Biochemist: What is the target?

Structural biologist: An RNA-binding S4 domain protein from Eubacteriales, possibly just one domain of it.

Biochemist: These are the sequences.

Target: MAEPIEIQTPFIKLEQLLKLAGAFPTGGGCKEAIQSGQVQVNGAVCLLRGKKLHPGDQVTCGGHIWQVITP

Starting antibody Fv: VH: EVQLVESGGGLVQPGGSLRLSCAASGYTLSYRWFHWVRQAPGKGLEWIGGIRSSSGDTIFSPKFKGRFTISADTSKNTAYLQMNSLRAEDTAVYYCARQAGFFSLGYWGQGTLVTVSS VL: DIQMTQSPSSLSASVGDRVTITCRASSSLSSNVLHWYQQKPGKAPKLLIYSASRLQSGVPSRFSGSRSGTDFTLTISSLQPEDFATYYCQQSDKGITFGQGTKVEIK

Folding the sequences together gives this model.
Amino acid sequence: MAEPIEIQTPFIKLEQLLKLAGAFPTGGGCKEAIQSGQVQVNGAVCLLRGKKLHPGDQVTCGGHIWQVITP
Amino acid sequence: EVQLVESGGGLVQPGGSLRLSCAASGYTLSYRWFHWVRQAPGKGLEWIGGIRSSSGDTIFSPKFKGRFTISADTSKNTAYLQMNSLRAEDTAVYYCARQAGFFSLGYWGQGTLVTVSS
Amino acid sequence: DIQMTQSPSSLSASVGDRVTITCRASSSLSSNVLHWYQQKPGKAPKLLIYSASRLQSGVPSRFSGSRSGTDFTLTISSLQPEDFATYYCQQSDKGITFGQGTKVEIK
């Protein structure tokens, strides 16, 4: 089951989503996880911290799934 | 509304052990980081460590690694701090806090007092 | 670990004063993961400002935060009676570290 993450903007960058969702205990973990290939966007590994995510996109990391949604 | 309530504090002798609980309501613990922070009387805030209960992953301040452990029971929406080999300097109010956006500590319990004294 | 040094340790001010508190990181934070808290005696800390400059919901607009390099500043534009408290900064870049606190007292 994907956890819904509501955004108030047209998109959110991948690193910002992980920060908003609290995917890691501190900020250093987000950059490292993305750049080491631990994060997937819509089923594909994404190395781009600035990847734009829109409503409907799914992010997977560490066995967790987040889905970006509108209000 | 997110609410956190600590319990389990009290008087304990040096060398003793104590387990603190933090009961959460208004959200599920399993997908968010949960932290323990203490404050000795008249002193500042000191971070102990945190847990993500969905994965069991923990992070600790180097100062507390080994003596303290953190666990969670998602079926009870409760996080725990196990403290062993307690010393007088561990006397403090112990807070639980839930991580909010950008790794801030956005929600805090009211704290539970632990007094380590002979 | 990143050490956070607050200045001043305490200050006395009057209602209506502009109050500035500084928090310096021992090394550059990789992002603006620096947060400010207010704590009144016998109470838990309350989040005021997160990510250096973002105002937490329900916090009055007289509170603001900014960053210049490794220096982070909390400003209270016009001090009110309810603002007499101790203020803490906290970084979340590597581990979690609090500054030592700044006590704001009535003059």

Which site are we discussing?

Structural biologist: Mainly the stretch from Gln16 to Lys31, two helical segments joined by a loop, plus nearby strand residues such as His64 and Trp66. Target residues have no prefix, while H: and L: mark the antibody's heavy and light chains, each numbered sequentially. Every structure and binding outcome here is computed, not measured.

Biochemist: The starting design is the current lead. What is your verdict on H:S30Y: a help, a hindrance, or neither?

Structural biologist: A predicted hindrance. The edit puts a large aromatic in place of a small serine in CDR-H1. Neither version settles on the target in a reliable pose, so contacts cannot explain the drop.

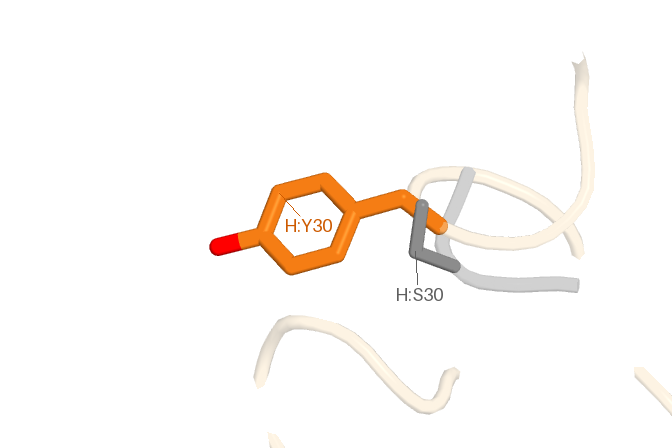
The H:S30Y edit, with no target residue near enough to draw; close-ups show the old side chain in gray, the new in orange and target residues in blue. Each close-up shows one of several predicted models, with close polar atoms joined by dashes; some don't hold up in repeat predictions, and the text doesn't count them.

Biochemist: True or false: L:S92N strengthens binding.

Structural biologist: False; predicted binding gets weaker. Asparagine offers a longer polar group in CDR-L3, but the antibody's placement remains uncertain, and I cannot name a contact gained or lost.

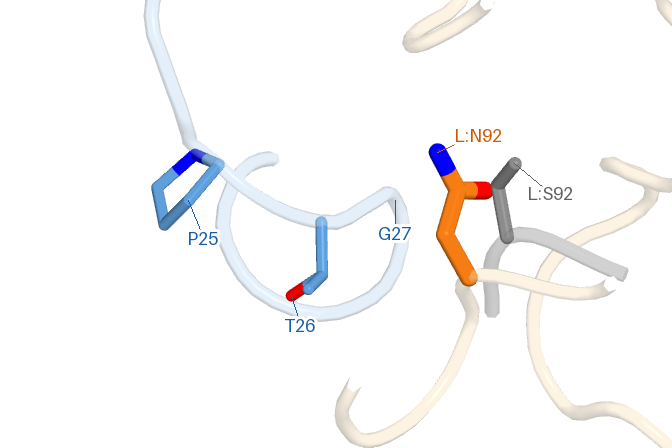
The L:S92N edit with target Pro25, Thr26 and Gly27.

Biochemist: If L:S92D were made instead, would binding suffer?

Structural biologist: Yes, it is expected to. Aspartate adds a negative charge, again without yielding a trustworthy pose. Both replacements are bulkier than serine, which may matter, but that is only a guess. L:Ser92 stays.

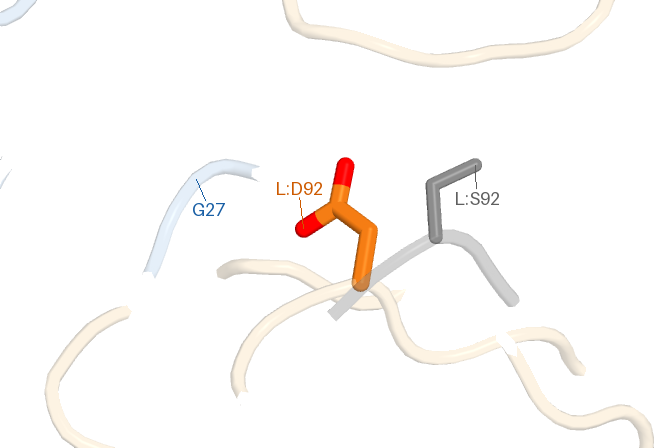
The L:S92D edit with target Gly27.

Biochemist: Before I put H:F103L on the order sheet, does it hurt binding?

Structural biologist: No, it is predicted to help. With phenylalanine at this CDR-H3 position there is no dependable pose; with leucine there is one, and H:Leu103 rests against Lys19 and Thr26. I infer that a smaller, still nonpolar side chain suits the space between them. This becomes the current lead.

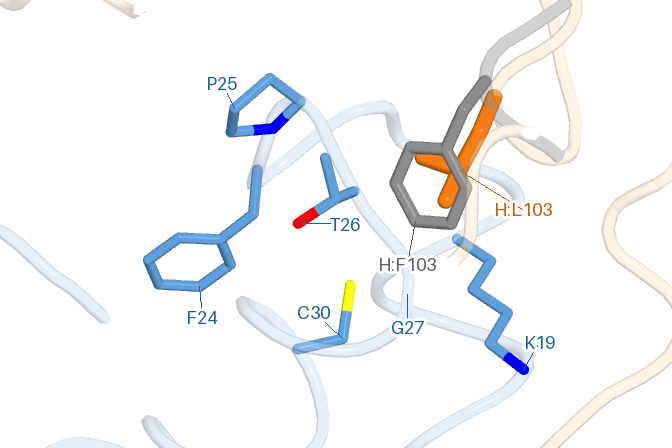
The H:F103L edit with target Lys19, Phe24 to Gly27, and Cys30.

Biochemist: I need a binder at least as good as the current lead. Does L:S31W clear that bar?

Structural biologist: No, it falls short in the predictions. L:Ser31, in CDR-L1, hydrogen-bonds to Lys19. Tryptophan gives that up to lie against Glu15, Gln16 and Lys19. The added surface apparently does not repay the lost bond on such a polar patch.

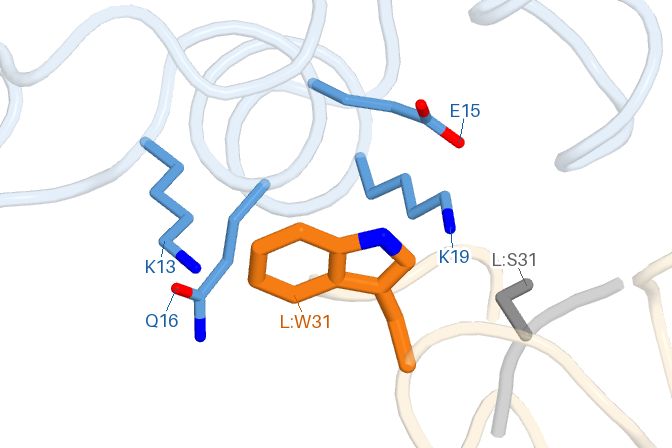
The L:S31W edit with target Lys13, Glu15, Gln16 and Lys19.

Biochemist: Is L:S30D a help, a hindrance, or neither?

Structural biologist: A help, as modelled. The serine only grazes Arg49, whereas aspartate forms a salt bridge with Lys19. The neighbors rearrange too: L:Ser31 loses its bond to Lys19, while L:Asn32 gains hydrogen bonds to Gln16 and Lys19. Those gains seem to outweigh an awkward approach to Glu15, which is also negative. The edit joins the current lead.

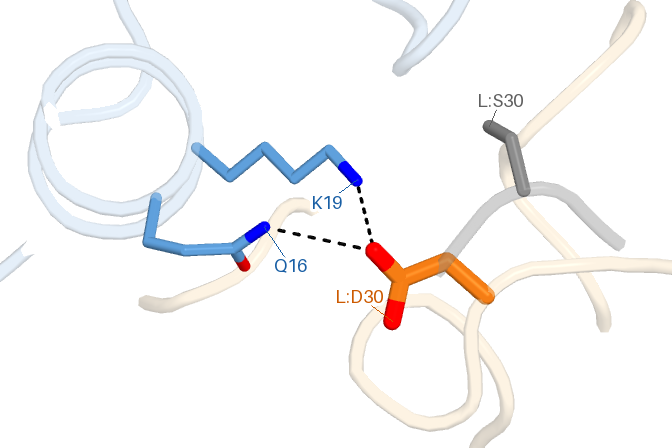
The L:S30D edit with target Gln16 and Lys19, the old binder overlaid on the new pose.

Biochemist: True or false: L:I96T improves binding.

Structural biologist: False; computed binding weakens. L:Ile96, in CDR-L3, brushes Pro25 and Thr26, and the shorter, more polar threonine brushes only Pro25. Even light nonpolar contact with this loop may be worth keeping.

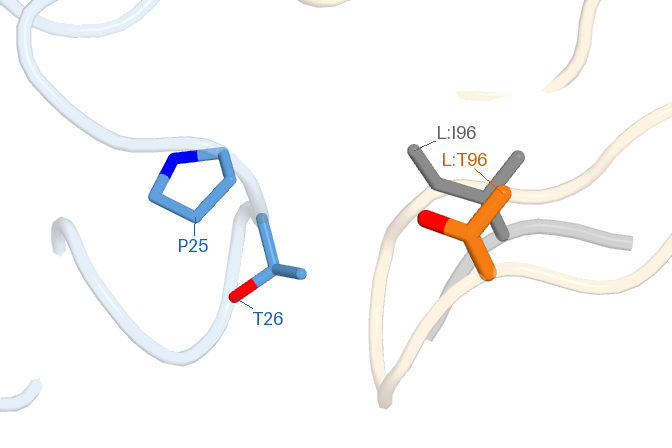
The L:I96T edit with target Pro25 and Thr26.

Biochemist: Would binding suffer with L:D93V?

Structural biologist: Yes, the predicted loss is large. Valine keeps this CDR-L3 position's backbone hydrogen bond to Gly28, which needs no particular side chain. The losses are in CDR-L1: the salt bridge from L:Asp30 to Lys19 goes, as do the bonds from L:Asn32 to Gln16 and Lys19. Perhaps the aspartate helps position the light chain, though its direct contact does not show how.

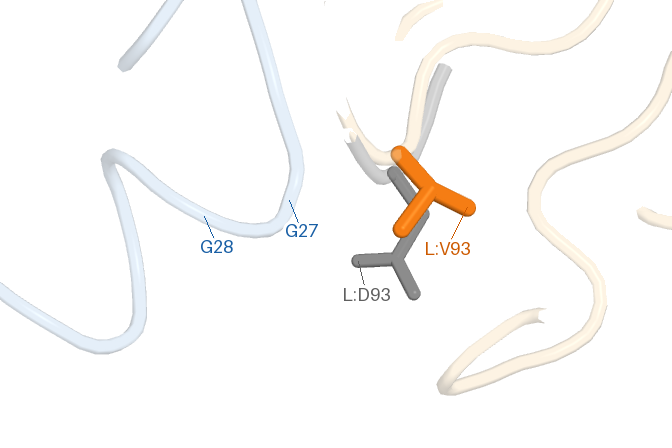
The L:D93V edit with target Gly27 and Gly28.

Biochemist: Before I order H:F102R, does it hurt binding?

Structural biologist: Yes, modelled binding suffers. H:Phe102, in CDR-H3, packs against Lys19 and Leu20 and makes a backbone hydrogen bond with Lys19. Arginine retains that bond and the Leu20 contact but loses the packing on Lys19, and L:Asn32 lets go of that lysine too. A ring can lie along lysine's hydrocarbon stem, while another positive charge is probably a poor neighbor.

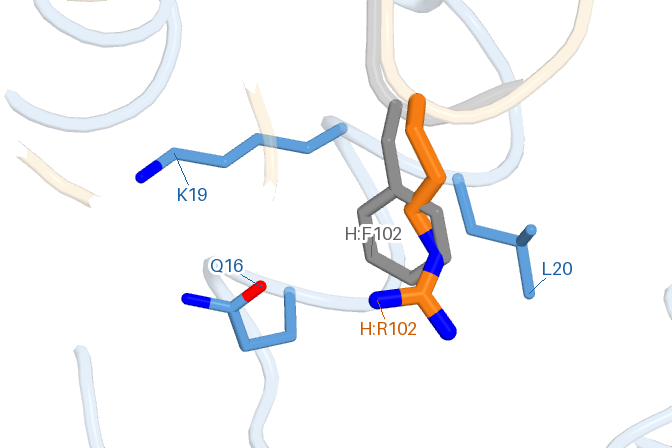
The H:F102R edit with target Gln16, Lys19 and Leu20.

Biochemist: Does L:V33D at least match the current lead?

Structural biologist: Yes, and it is predicted to surpass it by a wide margin. Valine, in CDR-L1, simply packs on Lys19; aspartate keeps that contact and adds a salt bridge. Meanwhile L:Asp30 switches from Lys19 to Lys31 and escapes Glu15, although L:Asn32 loses its bond to Gln16. Each of the two lysines now has its own acidic partner, which likely explains the gain. This is the new current lead.

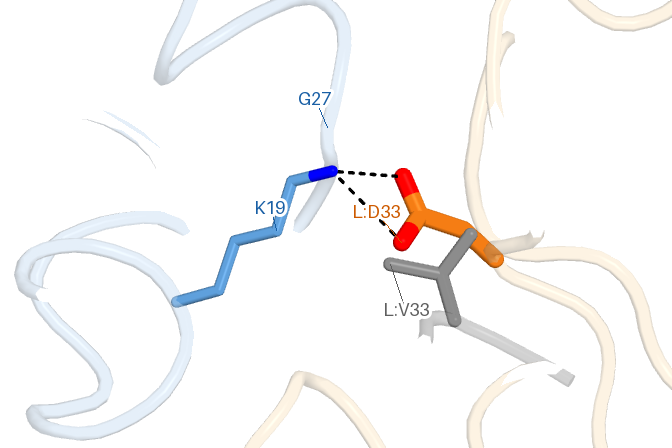
The L:V33D edit with target Lys19 and Gly27.

Biochemist: What is the verdict on H:L103T?

Structural biologist: A hindrance, by prediction. Leucine spans Lys19 and Thr26, while threonine contacts Pro25 and Thr26 and no longer reaches the lysine. It seems too short or too polar to fill the space as well.

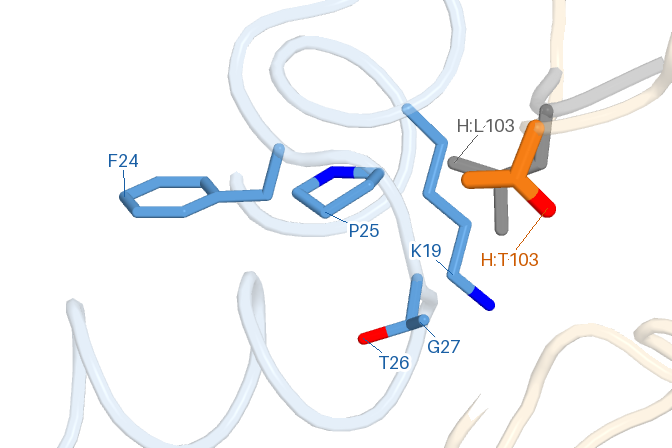
The H:L103T edit with target Lys19 and Phe24 to Gly27.

Biochemist: True or false: H:G101P strengthens binding.

Structural biologist: False; predicted binding is essentially unchanged. The CDR-H3 glycine skims Lys19 and Leu20, and proline sits more firmly on Leu20. The loop evidently tolerates the rigid ring without clear benefit, so glycine stays.

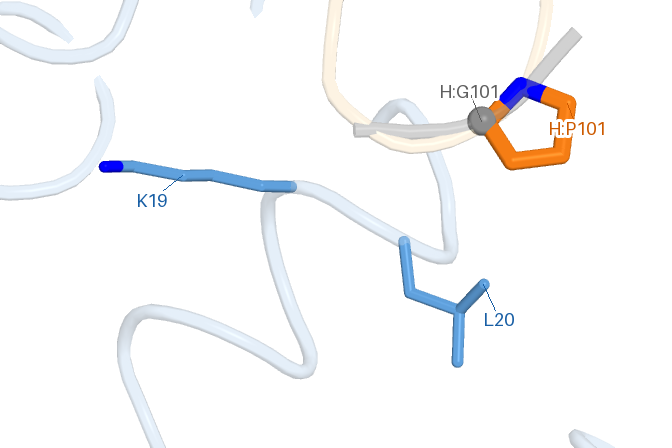
The H:G101P edit with target Lys19 and Leu20.

Biochemist: If H:L103F restored the original residue, would binding suffer?

Structural biologist: Yes, severely, according to the predictions. Phenylalanine actually touches more of the target, Lys19 and everything from Phe24 to Gly27, and H:Tyr31 picks up Glu3. But H:Arg32 loses its packing on Ala21, and L:Asp33 its packing on Lys19. I suspect the larger ring nudges the surrounding interface out of place. More contact at one position need not mean a better fit.

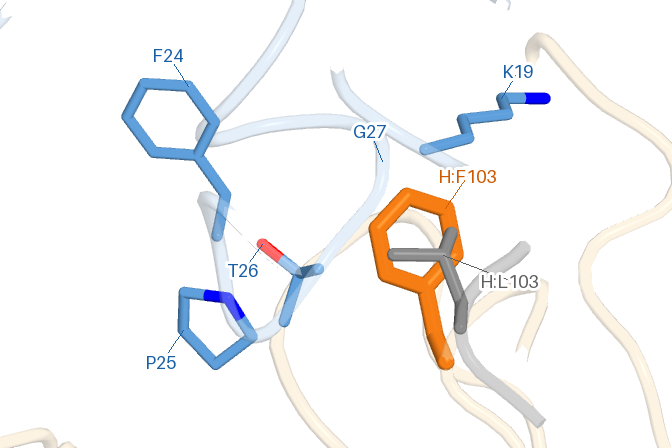
The H:L103F edit with target Lys19 and Phe24 to Gly27.

Biochemist: Before H:R52I goes on the order sheet, does it hurt binding?

Structural biologist: No, it is computed to be about neutral. H:Arg52, in CDR-H2, hydrogen-bonds to the backbone of Ala23. Isoleucine's side chain cannot, and only grazes Gly22 and Ala23. That bond therefore looks dispensable, but with nothing gained the current lead keeps arginine.

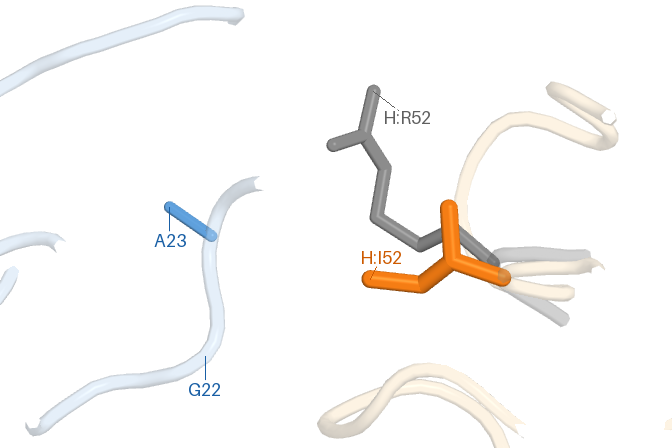
The H:R52I edit with target Gly22 and Ala23.

Biochemist: Is the H:F102E variant at least as good as the current lead?

Structural biologist: No, its predicted binding falls short. Phenylalanine here packs on Gln16, Lys19 and Leu20 and holds the backbone bond to Lys19. Glutamate keeps only faint contact with Gln16 and Lys19, forming no salt bridge, and H:Gln99 loses its hydrogen bond to the Phe24 backbone. Since both charges fare worse, this position seems to need the ring's nonpolar surface.

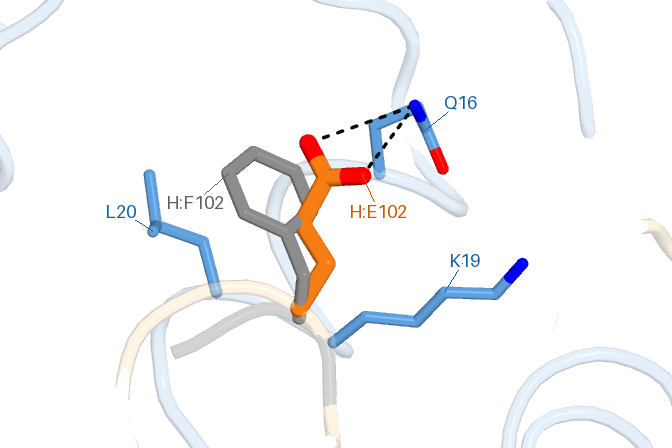
The H:F102E edit with target Gln16, Lys19 and Leu20.

Biochemist: Does L:G95Y help, hinder, or neither?

Structural biologist: Neither, really, in the model. Glycine and tyrosine at this CDR-L3 position both just skim Thr26. L:Asp93 gains a hydrogen bond to the Gly28 backbone, while L:Asp33 loses packing on Lys19 and L:Ile96 on Thr26. These shifts may roughly cancel, and glycine is retained.

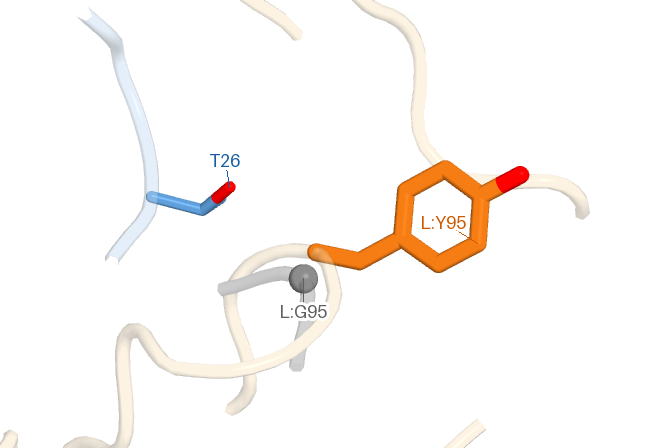
The L:G95Y edit with target Thr26.

Biochemist: Which design is best overall?

Structural biologist: The one carrying H:F103L, L:S30D and L:V33D. Its predicted binding is far better than the starting design's, and its interface is modelled with confidence.

Its sequence: VH: EVQLVESGGGLVQPGGSLRLSCAASGYTLSYRWFHWVRQAPGKGLEWIGGIRSSSGDTIFSPKFKGRFTISADTSKNTAYLQMNSLRAEDTAVYYCARQAGFLSLGYWGQGTLVTVSS VL: DIQMTQSPSSLSASVGDRVTITCRASSSLDSNDLHWYQQKPGKAPKLLIYSASRLQSGVPSRFSGSRSGTDFTLTISSLQPEDFATYYCQQSDKGITFGQGTKVEIK

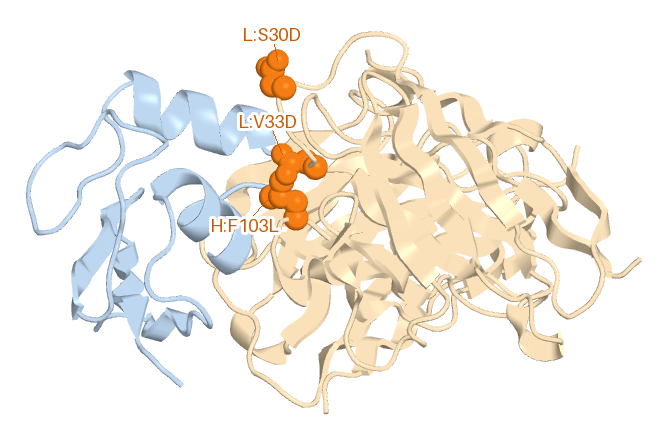
The whole final complex, with the target pale blue, the binder pale orange and side chains that differ from the start as orange spheres.

Biochemist: So what does this target want from a binder?

Structural biologist: The predictions favor surrounding Lys19 with both charge and nonpolar surface. L:Asp33 pairs with its charged tip, H:Phe102 packs on it and on Gln16 and Leu20, and the medium-sized H:Leu103 fits between it and Thr26. A second acid, L:Asp30, pairs with Lys31.

The loop and its flanks offer backbone hydrogen bonds: Leu20 to H:Arg32, Phe24 to H:Gln99, Gly27 to L:Ser92 and Gly28 to L:Asp93. Nonpolar packing completes the interface, with L:Ile96 on Thr26, H:Trp33 on Phe24 and Pro25, H:Ile59 on Pro25, and H:Tyr31 on Ala23, His64 and Trp66. Several of these residues are never varied, so their individual worth is unknown.

The predictions disfavor either charge at H:102, phenylalanine or threonine at H:103, tryptophan at L:31, threonine at L:96 and, strongly, valine in place of L:Asp93. H:52, H:101 and L:95 each tolerate the one replacement tried. Above all, they favor an acidic partner for each of the two lysines and nonpolar side chains that fit without displacing their neighbors.